The target was F420H(2)-dependent quinone reductase, from the Terrabacteria group.

Target sequence: MDKQAFDEMNRAVIDEFRATGGKAGGIFEGKPLVLVHHFGAKSGTERIAPLVPLLDDGRIFVFASKGGADTHPDWYRNLVAHPDVTVELGTETFRATARPLQGAERDEIYAKQVAVEPQFGDYQRSTTRVIPVVELVRAS

Starting minibinder sequence: MSREELVKKLKKLLFQIDDEANKIEYSEEIVDFYETIRFGMDYIEYVPEPPIEDLEILVKAAEKLLEELKELRKEKEAEQ

Here is the predicted structure of the unmutated complex.
Amino acid sequence: MDKQAFDEMNRAVIDEFRATGGKAGGIFEGKPLVLVHHFGAKSGTERIAPLVPLLDDGRIFVFASKGGADTHPDWYRNLVAHPDVTVELGTETFRATARPLQGAERDEIYAKQVAVEPQFGDYQRSTTRVIPVVELVRAS
Amino acid sequence: MSREELVKKLKKLLFQIDDEANKIEYSEEIVDFYETIRFGMDYIEYVPEPPIEDLEILVKAAEKLLEELKELRKEKEAEQ
């Protein structure tokens, strides 16, 4: 399977995150990053997704934008199926519950994302899919 | 090709890969394609001026992945 270039770049992001105490490396330099350990909806296989969060007032949000595509990304489907996950942020590793936002709360956070990453406005206009916003809620 | 043209081409290829993958019954093989789509879309989404050489590599890889995915779909359909 000839996906080696994507895999190598994705691996480099994860390796640099861990080596630097949580900094986005290489192509994502300057962006915040979380590593989300998510589990396949059917298989249960653990996978690690490096995602760019919105960090707001101590809360962590991730966006299932997939560039405005008409279907949800796999990691979102996995978080719905298995919401209790492990998150790496900075030097911390902790348990979290993935909580999809609804209604006005979703819209408020999505608007904050558009303010810092204006392309997200175009993504939502590109599809009838309501792009999910998922809060990663630290387990108490 | 210009950076802008390569970004547009890469995005189009990633959308095509996503569309083909969604037509295939879930399996570990198909999950690998979803991870590729995730990384590729995030790259376009958050990197404001991607290096042309990286874009050329990713476009070529995406073209090959799309071909492989179409073959995988044909194999799965033939098994039914």

All the structures and binding effects here were predicted by computation, and none is an experimental finding.

## Position 31: valine to glutamate

Taken alone, the Val31Glu mutant was predicted to bind far more tightly than its parent, the starting design. Valine, on the binder's second helix, had simply rested against the target's Arg47. Glutamate made a salt bridge to that arginine and a hydrogen bond to the target's Ser43, taking over both from the binder's Glu28. This polar patch was probably better served by an acid at position 31. The mutant became the parent.

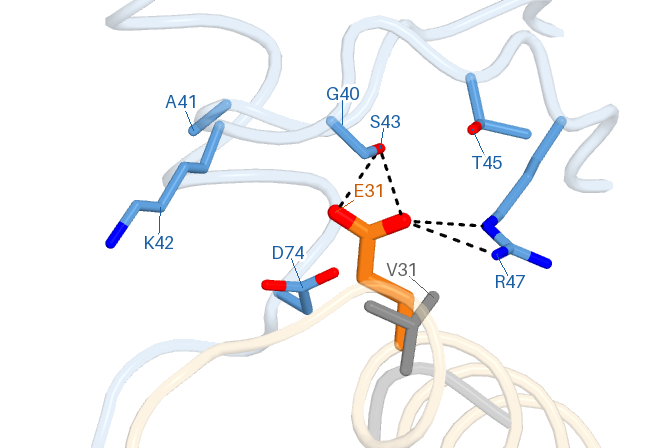
Val31Glu, with the old side chain gray, the new one orange, and target residues including Ser43 and Arg47 blue. Throughout, dashed lines are the polar contacts of just the one model drawn; only those that persist from model to model count as bonds in the text.

## Position 28: glutamate to isoleucine

The computed verdict on Glu28Ile was reduced binding. Both side chains, near the start of helix 2, touched the target's Ser43, but only glutamate hydrogen-bonded to its Thr45. Isoleucine has no polar group to offer, which may explain the loss. Glu28 stayed.

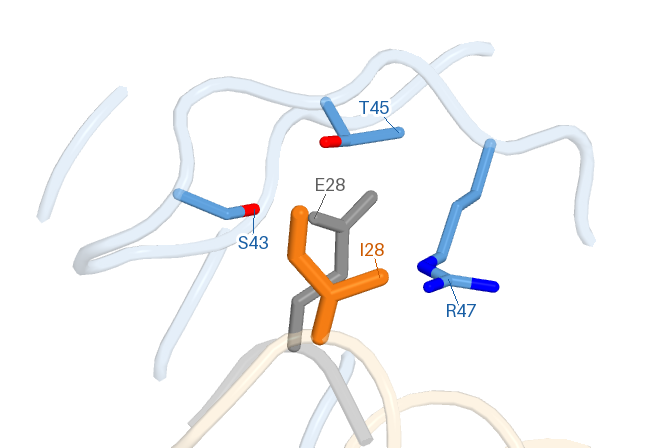
Glu28Ile beside the target's Ser43, Thr45 and Arg47.

## Position 40: glycine to tyrosine

Relative to the parent, Gly40Tyr made a far poorer predicted binder. Glycine, in helix 2, had only grazed the target's Phe6. Tyrosine pressed against that ring, but the binder's Leu14, Tyr43 and Leu58 lost contact with the target's Phe6, Met9 and Ala5, respectively. The added bulk seemed to disrupt the surrounding packing, and glycine was retained.

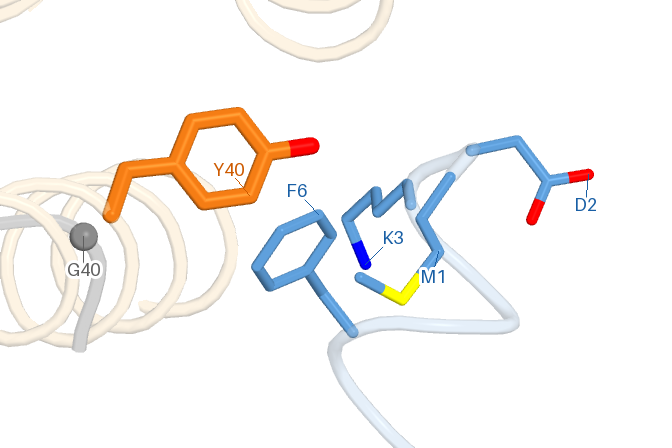
Gly40Tyr with the target's Met1, Asp2, Lys3 and Phe6.

## Position 32: aspartate to asparagine

Consider Asp32Asn, which worsened modelled binding. On helix 2, a salt bridge to the target's Arg47 became a hydrogen bond from a neutral amide. Because these side chains are nearly the same size, we can reasonably suspect that the charge mattered. The parent kept aspartate.

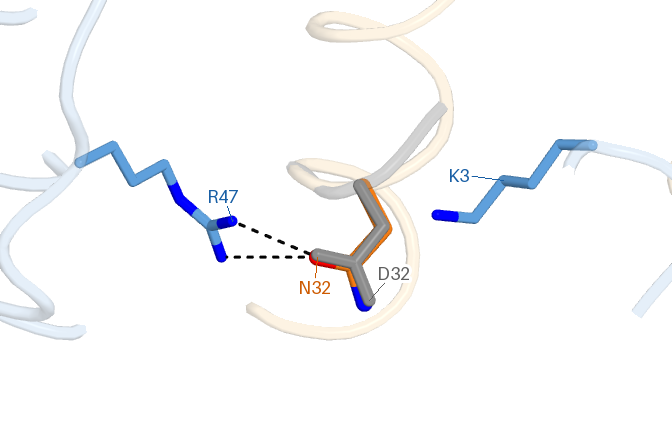
Asp32Asn near the target's Lys3 and Arg47.

## Position 31: glutamate to serine

On its own, Glu31Ser was expected to bind far less tightly than the parent. Serine hydrogen-bonded to the target's Arg47 and Asp74, but the salt bridge to Arg47 and the bond to Ser43 disappeared, as did packing between the binder's Glu28 and Ser43. With both valine and serine trailing glutamate, this position appeared to need reach and negative charge. Glu31 remained.

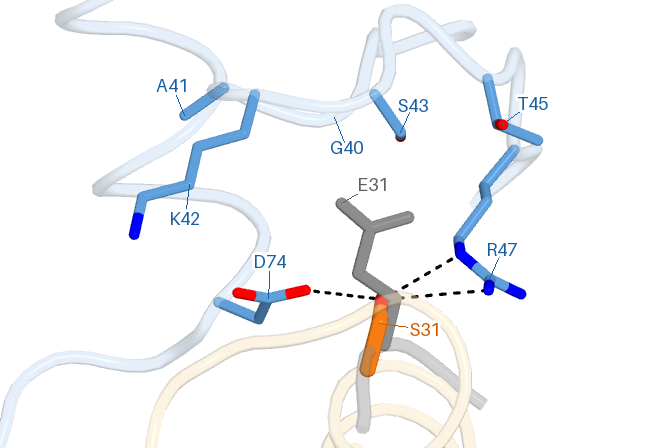
Glu31Ser among target residues including Ser43, Arg47 and Asp74.

## Position 45: glutamate to tyrosine

For Glu45Tyr, the predicted verdict was sharply reduced binding. Glutamate, late in helix 2, had hydrogen-bonded to the target's Ser65 and Gln119 and lain against its Phe120 and Tyr123. Tyrosine instead bonded to the target's Glu117 and leaned on Glu117 and Gln119, while the binder's Tyr46 lost touch with Phe120. The new contacts apparently could not replace the old, and the mutation was dropped.

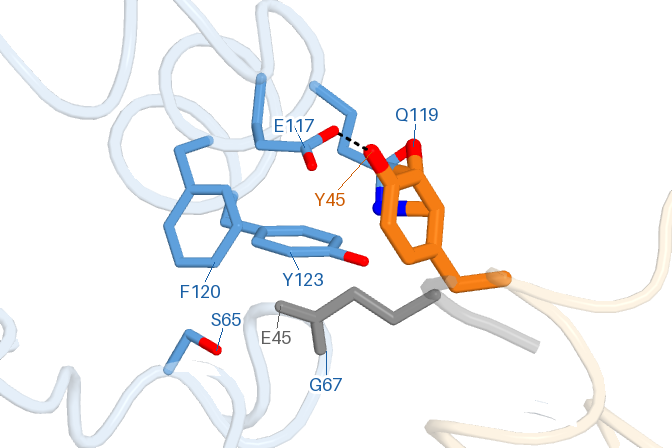
Glu45Tyr with the target's Ser65, Glu117, Gln119, Phe120 and Tyr123.

## Position 35: glutamate to glycine

Compared with the parent, Glu35Gly gave a much poorer binder in the model. Glutamate had hydrogen-bonded to the target's His38 and rested on its Arg47, whereas glycine merely brushed its Asp74. The binder's Tyr26 also let go of Asp74. Beyond the lost contacts, a flexible glycine may have loosened the middle of helix 2. Glu35 was kept.

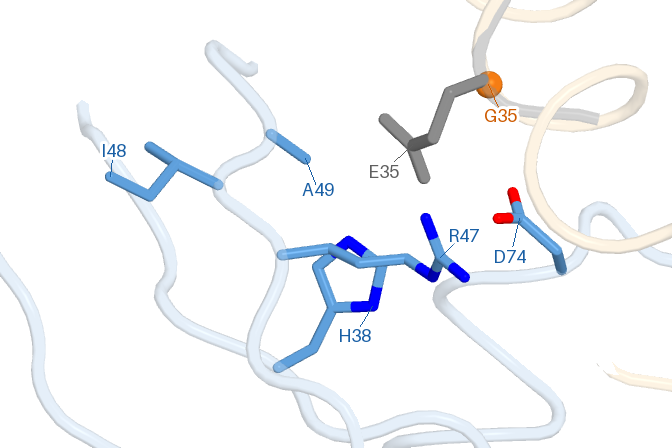
Glu35Gly near the target's His38, Arg47 and Asp74.

## Position 42: aspartate to threonine

Now consider Asp42Thr, which improved predicted binding. Both residues sat on helix 2 against the target's Phe28, but threonine, uncharged and carrying a methyl group, plausibly suited an aromatic neighbor better. A turn away, the binder's Glu45 left the target's Phe120 and gained hydrogen bonds to the backbone of its Lys66 and Gly67, so some benefit may have been indirect. Thr42 joined Glu31 in the parent.

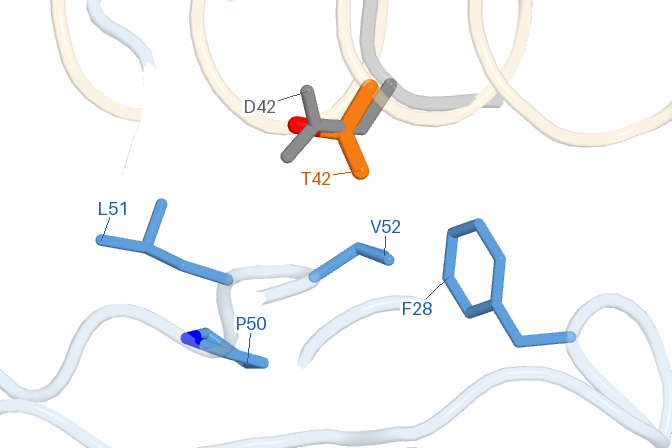
Asp42Thr beside the target's Phe28, Pro50, Leu51 and Val52.

## Position 64: lysine to arginine

By itself, Lys64Arg was predicted to bind about as tightly as the parent. Lysine, on helix 3, had no consistent partner in that parent, while arginine formed a salt bridge with the target's Asp2. A charge pair so close to the target's chain end was perhaps too exposed to add much. Lysine stayed.

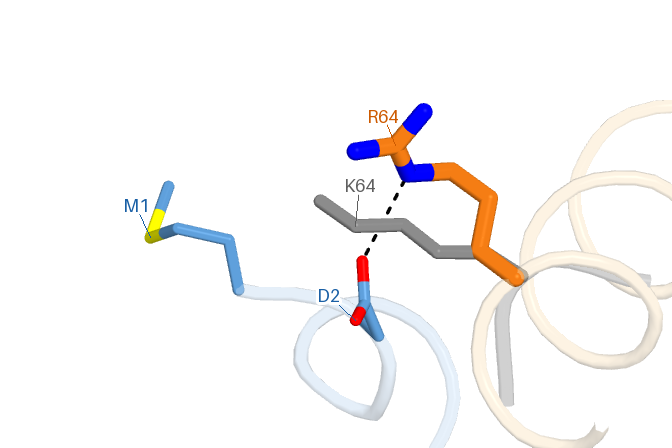
Lys64Arg with the target's Met1 and Asp2.

## Position 45: glutamate to aspartate

The modelled verdict on Glu45Asp was greatly reduced binding. Aspartate kept the charge and the backbone bond to the target's Gln119, and added a hydrogen bond to its Tyr123. However, it lost the bonds to the target's Ser65, Lys66 and Gly67, probably because it was a carbon too short to reach that loop. Tyrosine had missed the same loop. Glutamate remained.

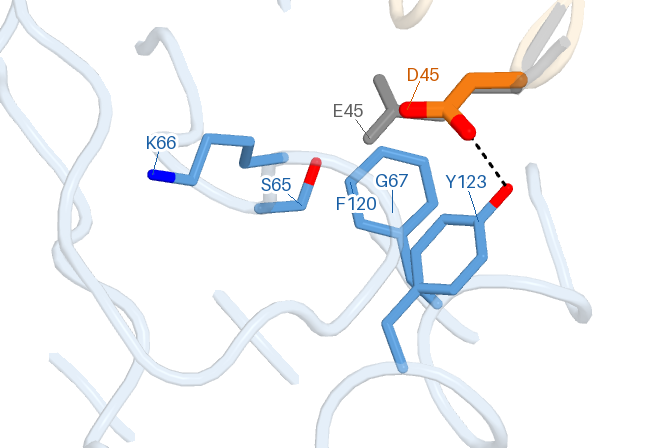
Glu45Asp with the target's Ser65, Lys66, Gly67 and Tyr123.

## Position 22: asparagine to tyrosine

Against the parent, Asn22Tyr made a poorer predicted binder. Asparagine, on helix 1, had hydrogen-bonded to the target's Thr71, while tyrosine found no lasting contact. The small amide seemed better placed to meet that hydroxyl, and it was retained.

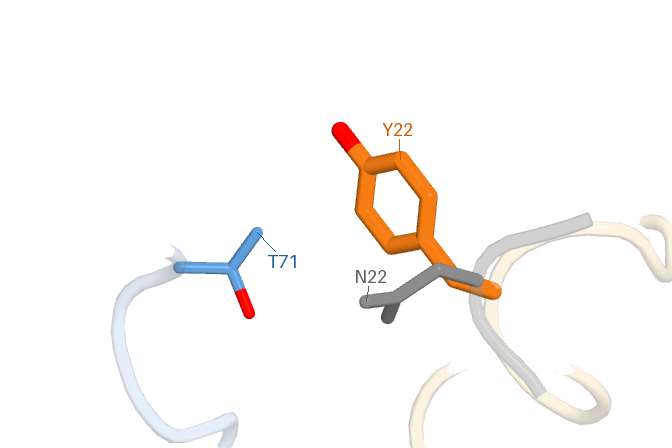
Asn22Tyr near the target's Thr71.

## Position 38: arginine to aspartate

Take Arg38Asp, which improved computed binding. Arginine had extended from helix 2 to hydrogen-bond with the target's Asn10 and the backbone of its Pro50. Aspartate instead nestled against the target's Pro73, Asp74 and Trp75, bonding to the backbone of the latter two. These begin a helix, where free backbone NH groups would likely welcome a carboxylate. The binder's Glu35 also gained a salt bridge to the target's Arg47. Asp38 was carried forward with Glu31 and Thr42.

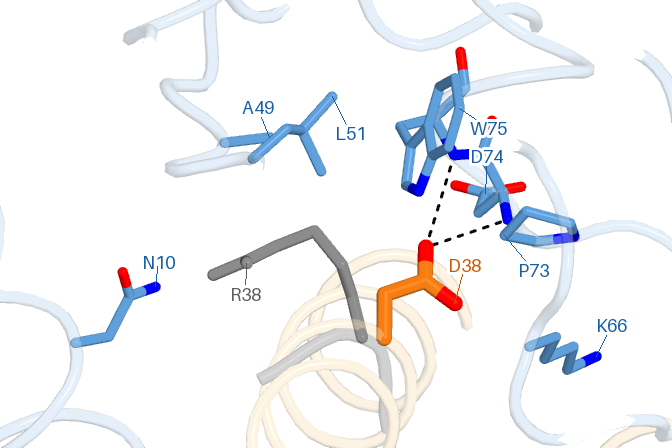
Arg38Asp among target residues including Asn10, Pro73, Asp74 and Trp75.

## Position 26: tyrosine to glutamate

Taken alone, Tyr26Glu was expected to bind about as well as the parent. Tyrosine, in a binder loop, had touched the target's Lys42 and hydrogen-bonded to its Asp74. Glutamate gave up those contacts and put a like charge near Asp74, although the binder's Glu28 regained its bond to the target's Thr45. The contacts did not readily explain this tolerance. Tyr26 stayed.

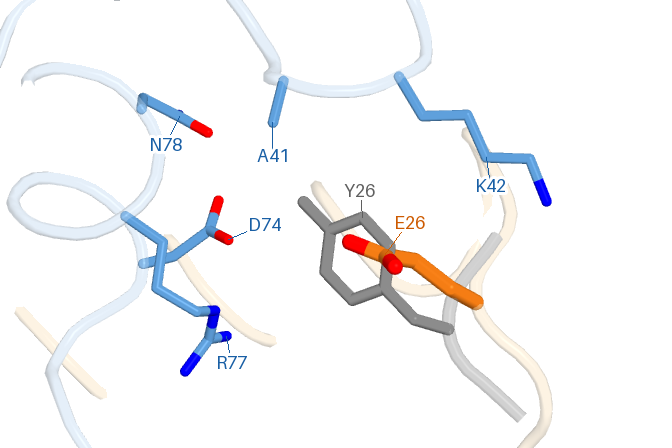
Tyr26Glu near the target's Lys42, Asp74 and Arg77.

## Position 34: tyrosine to valine

The verdict on Tyr34Val was weaker predicted binding. Both residues touched the target's Asp74 from helix 2, but the binder's Asn22 and Thr36 lost hydrogen bonds to the target's Thr71 and Asp7, respectively. Valine, smaller and less suited to a helix, may have altered how the binder sat. The parent kept tyrosine.

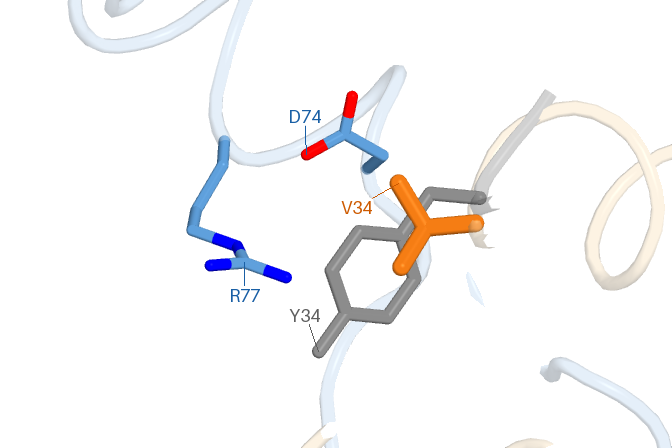
Tyr34Val beside the target's Asp74 and Arg77.

## Position 38: aspartate to serine

Relative to the parent, Asp38Ser produced a poorer binder in the model. Serine scarcely reached the target's Pro73, Asp74 and Trp75, and the backbone hydrogen bonds vanished. Together with the arginine result, this suggested a preference for a short carboxylate. Asp38 remained.

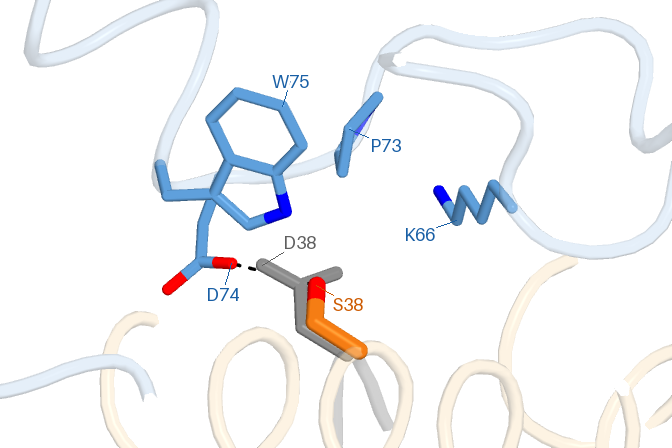
Asp38Ser with the target's Pro73, Asp74 and Trp75.

## Position 46: tyrosine to phenylalanine

Consider Tyr46Phe, which left predicted binding essentially unchanged. At the end of helix 2, either ring lay against the target's Phe28, Val52, Glu117 and Phe120. Only the hydrogen bond to the target's Gln113 was lost, so the ring seemed to matter more than its hydroxyl. Tyr46 was kept.

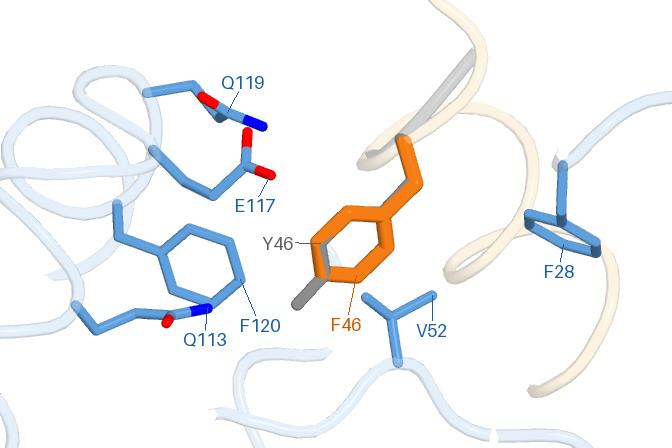
Tyr46Phe among the target's Phe28, Val52, Gln113, Glu117 and Phe120.

## What the predictions favored

The best design combined Val31Glu, Arg38Asp and Asp42Thr. Its interface was confidently modelled, and it was predicted to bind far better than the starting design.

Final sequence: MSREELVKKLKKLLFQIDDEANKIEYSEEIEDFYETIDFGMTYIEYVPEPPIEDLEILVKAAEKLLEELKELRKEKEAEQ

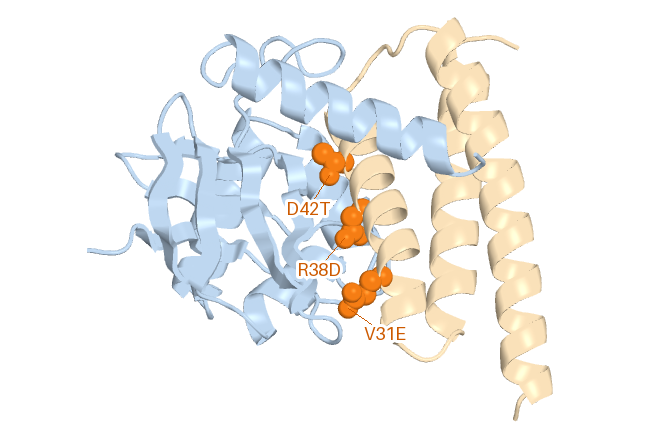
The whole final complex, with the target pale blue, the binder pale orange, and side chains that differ from the start as orange spheres.

So what did this target want? The predictions favored an interface carried by the binder's second helix, with precisely placed acids. Glu31, Asp32 and Glu35 gathered around the target's Arg47, the short Asp38 met the target's backbone at Asp74 and Trp75, and the longer Glu45 reached its loop from Ser65 to Gly67.

Around those acids, they favored threonine over aspartate at 42, beside the target's Phe28, and tiny glycine over tyrosine at 40, beside its Phe6. The binder's Asn22, Glu28 and Tyr34 each outranked the replacement tried, either aromatic ring served at 46, and positions 26 and 64 tolerated their mutations. The changes to avoid, by these predictions, were removing the key acids, shortening Glu45 and crowding the packing around the target's Phe6.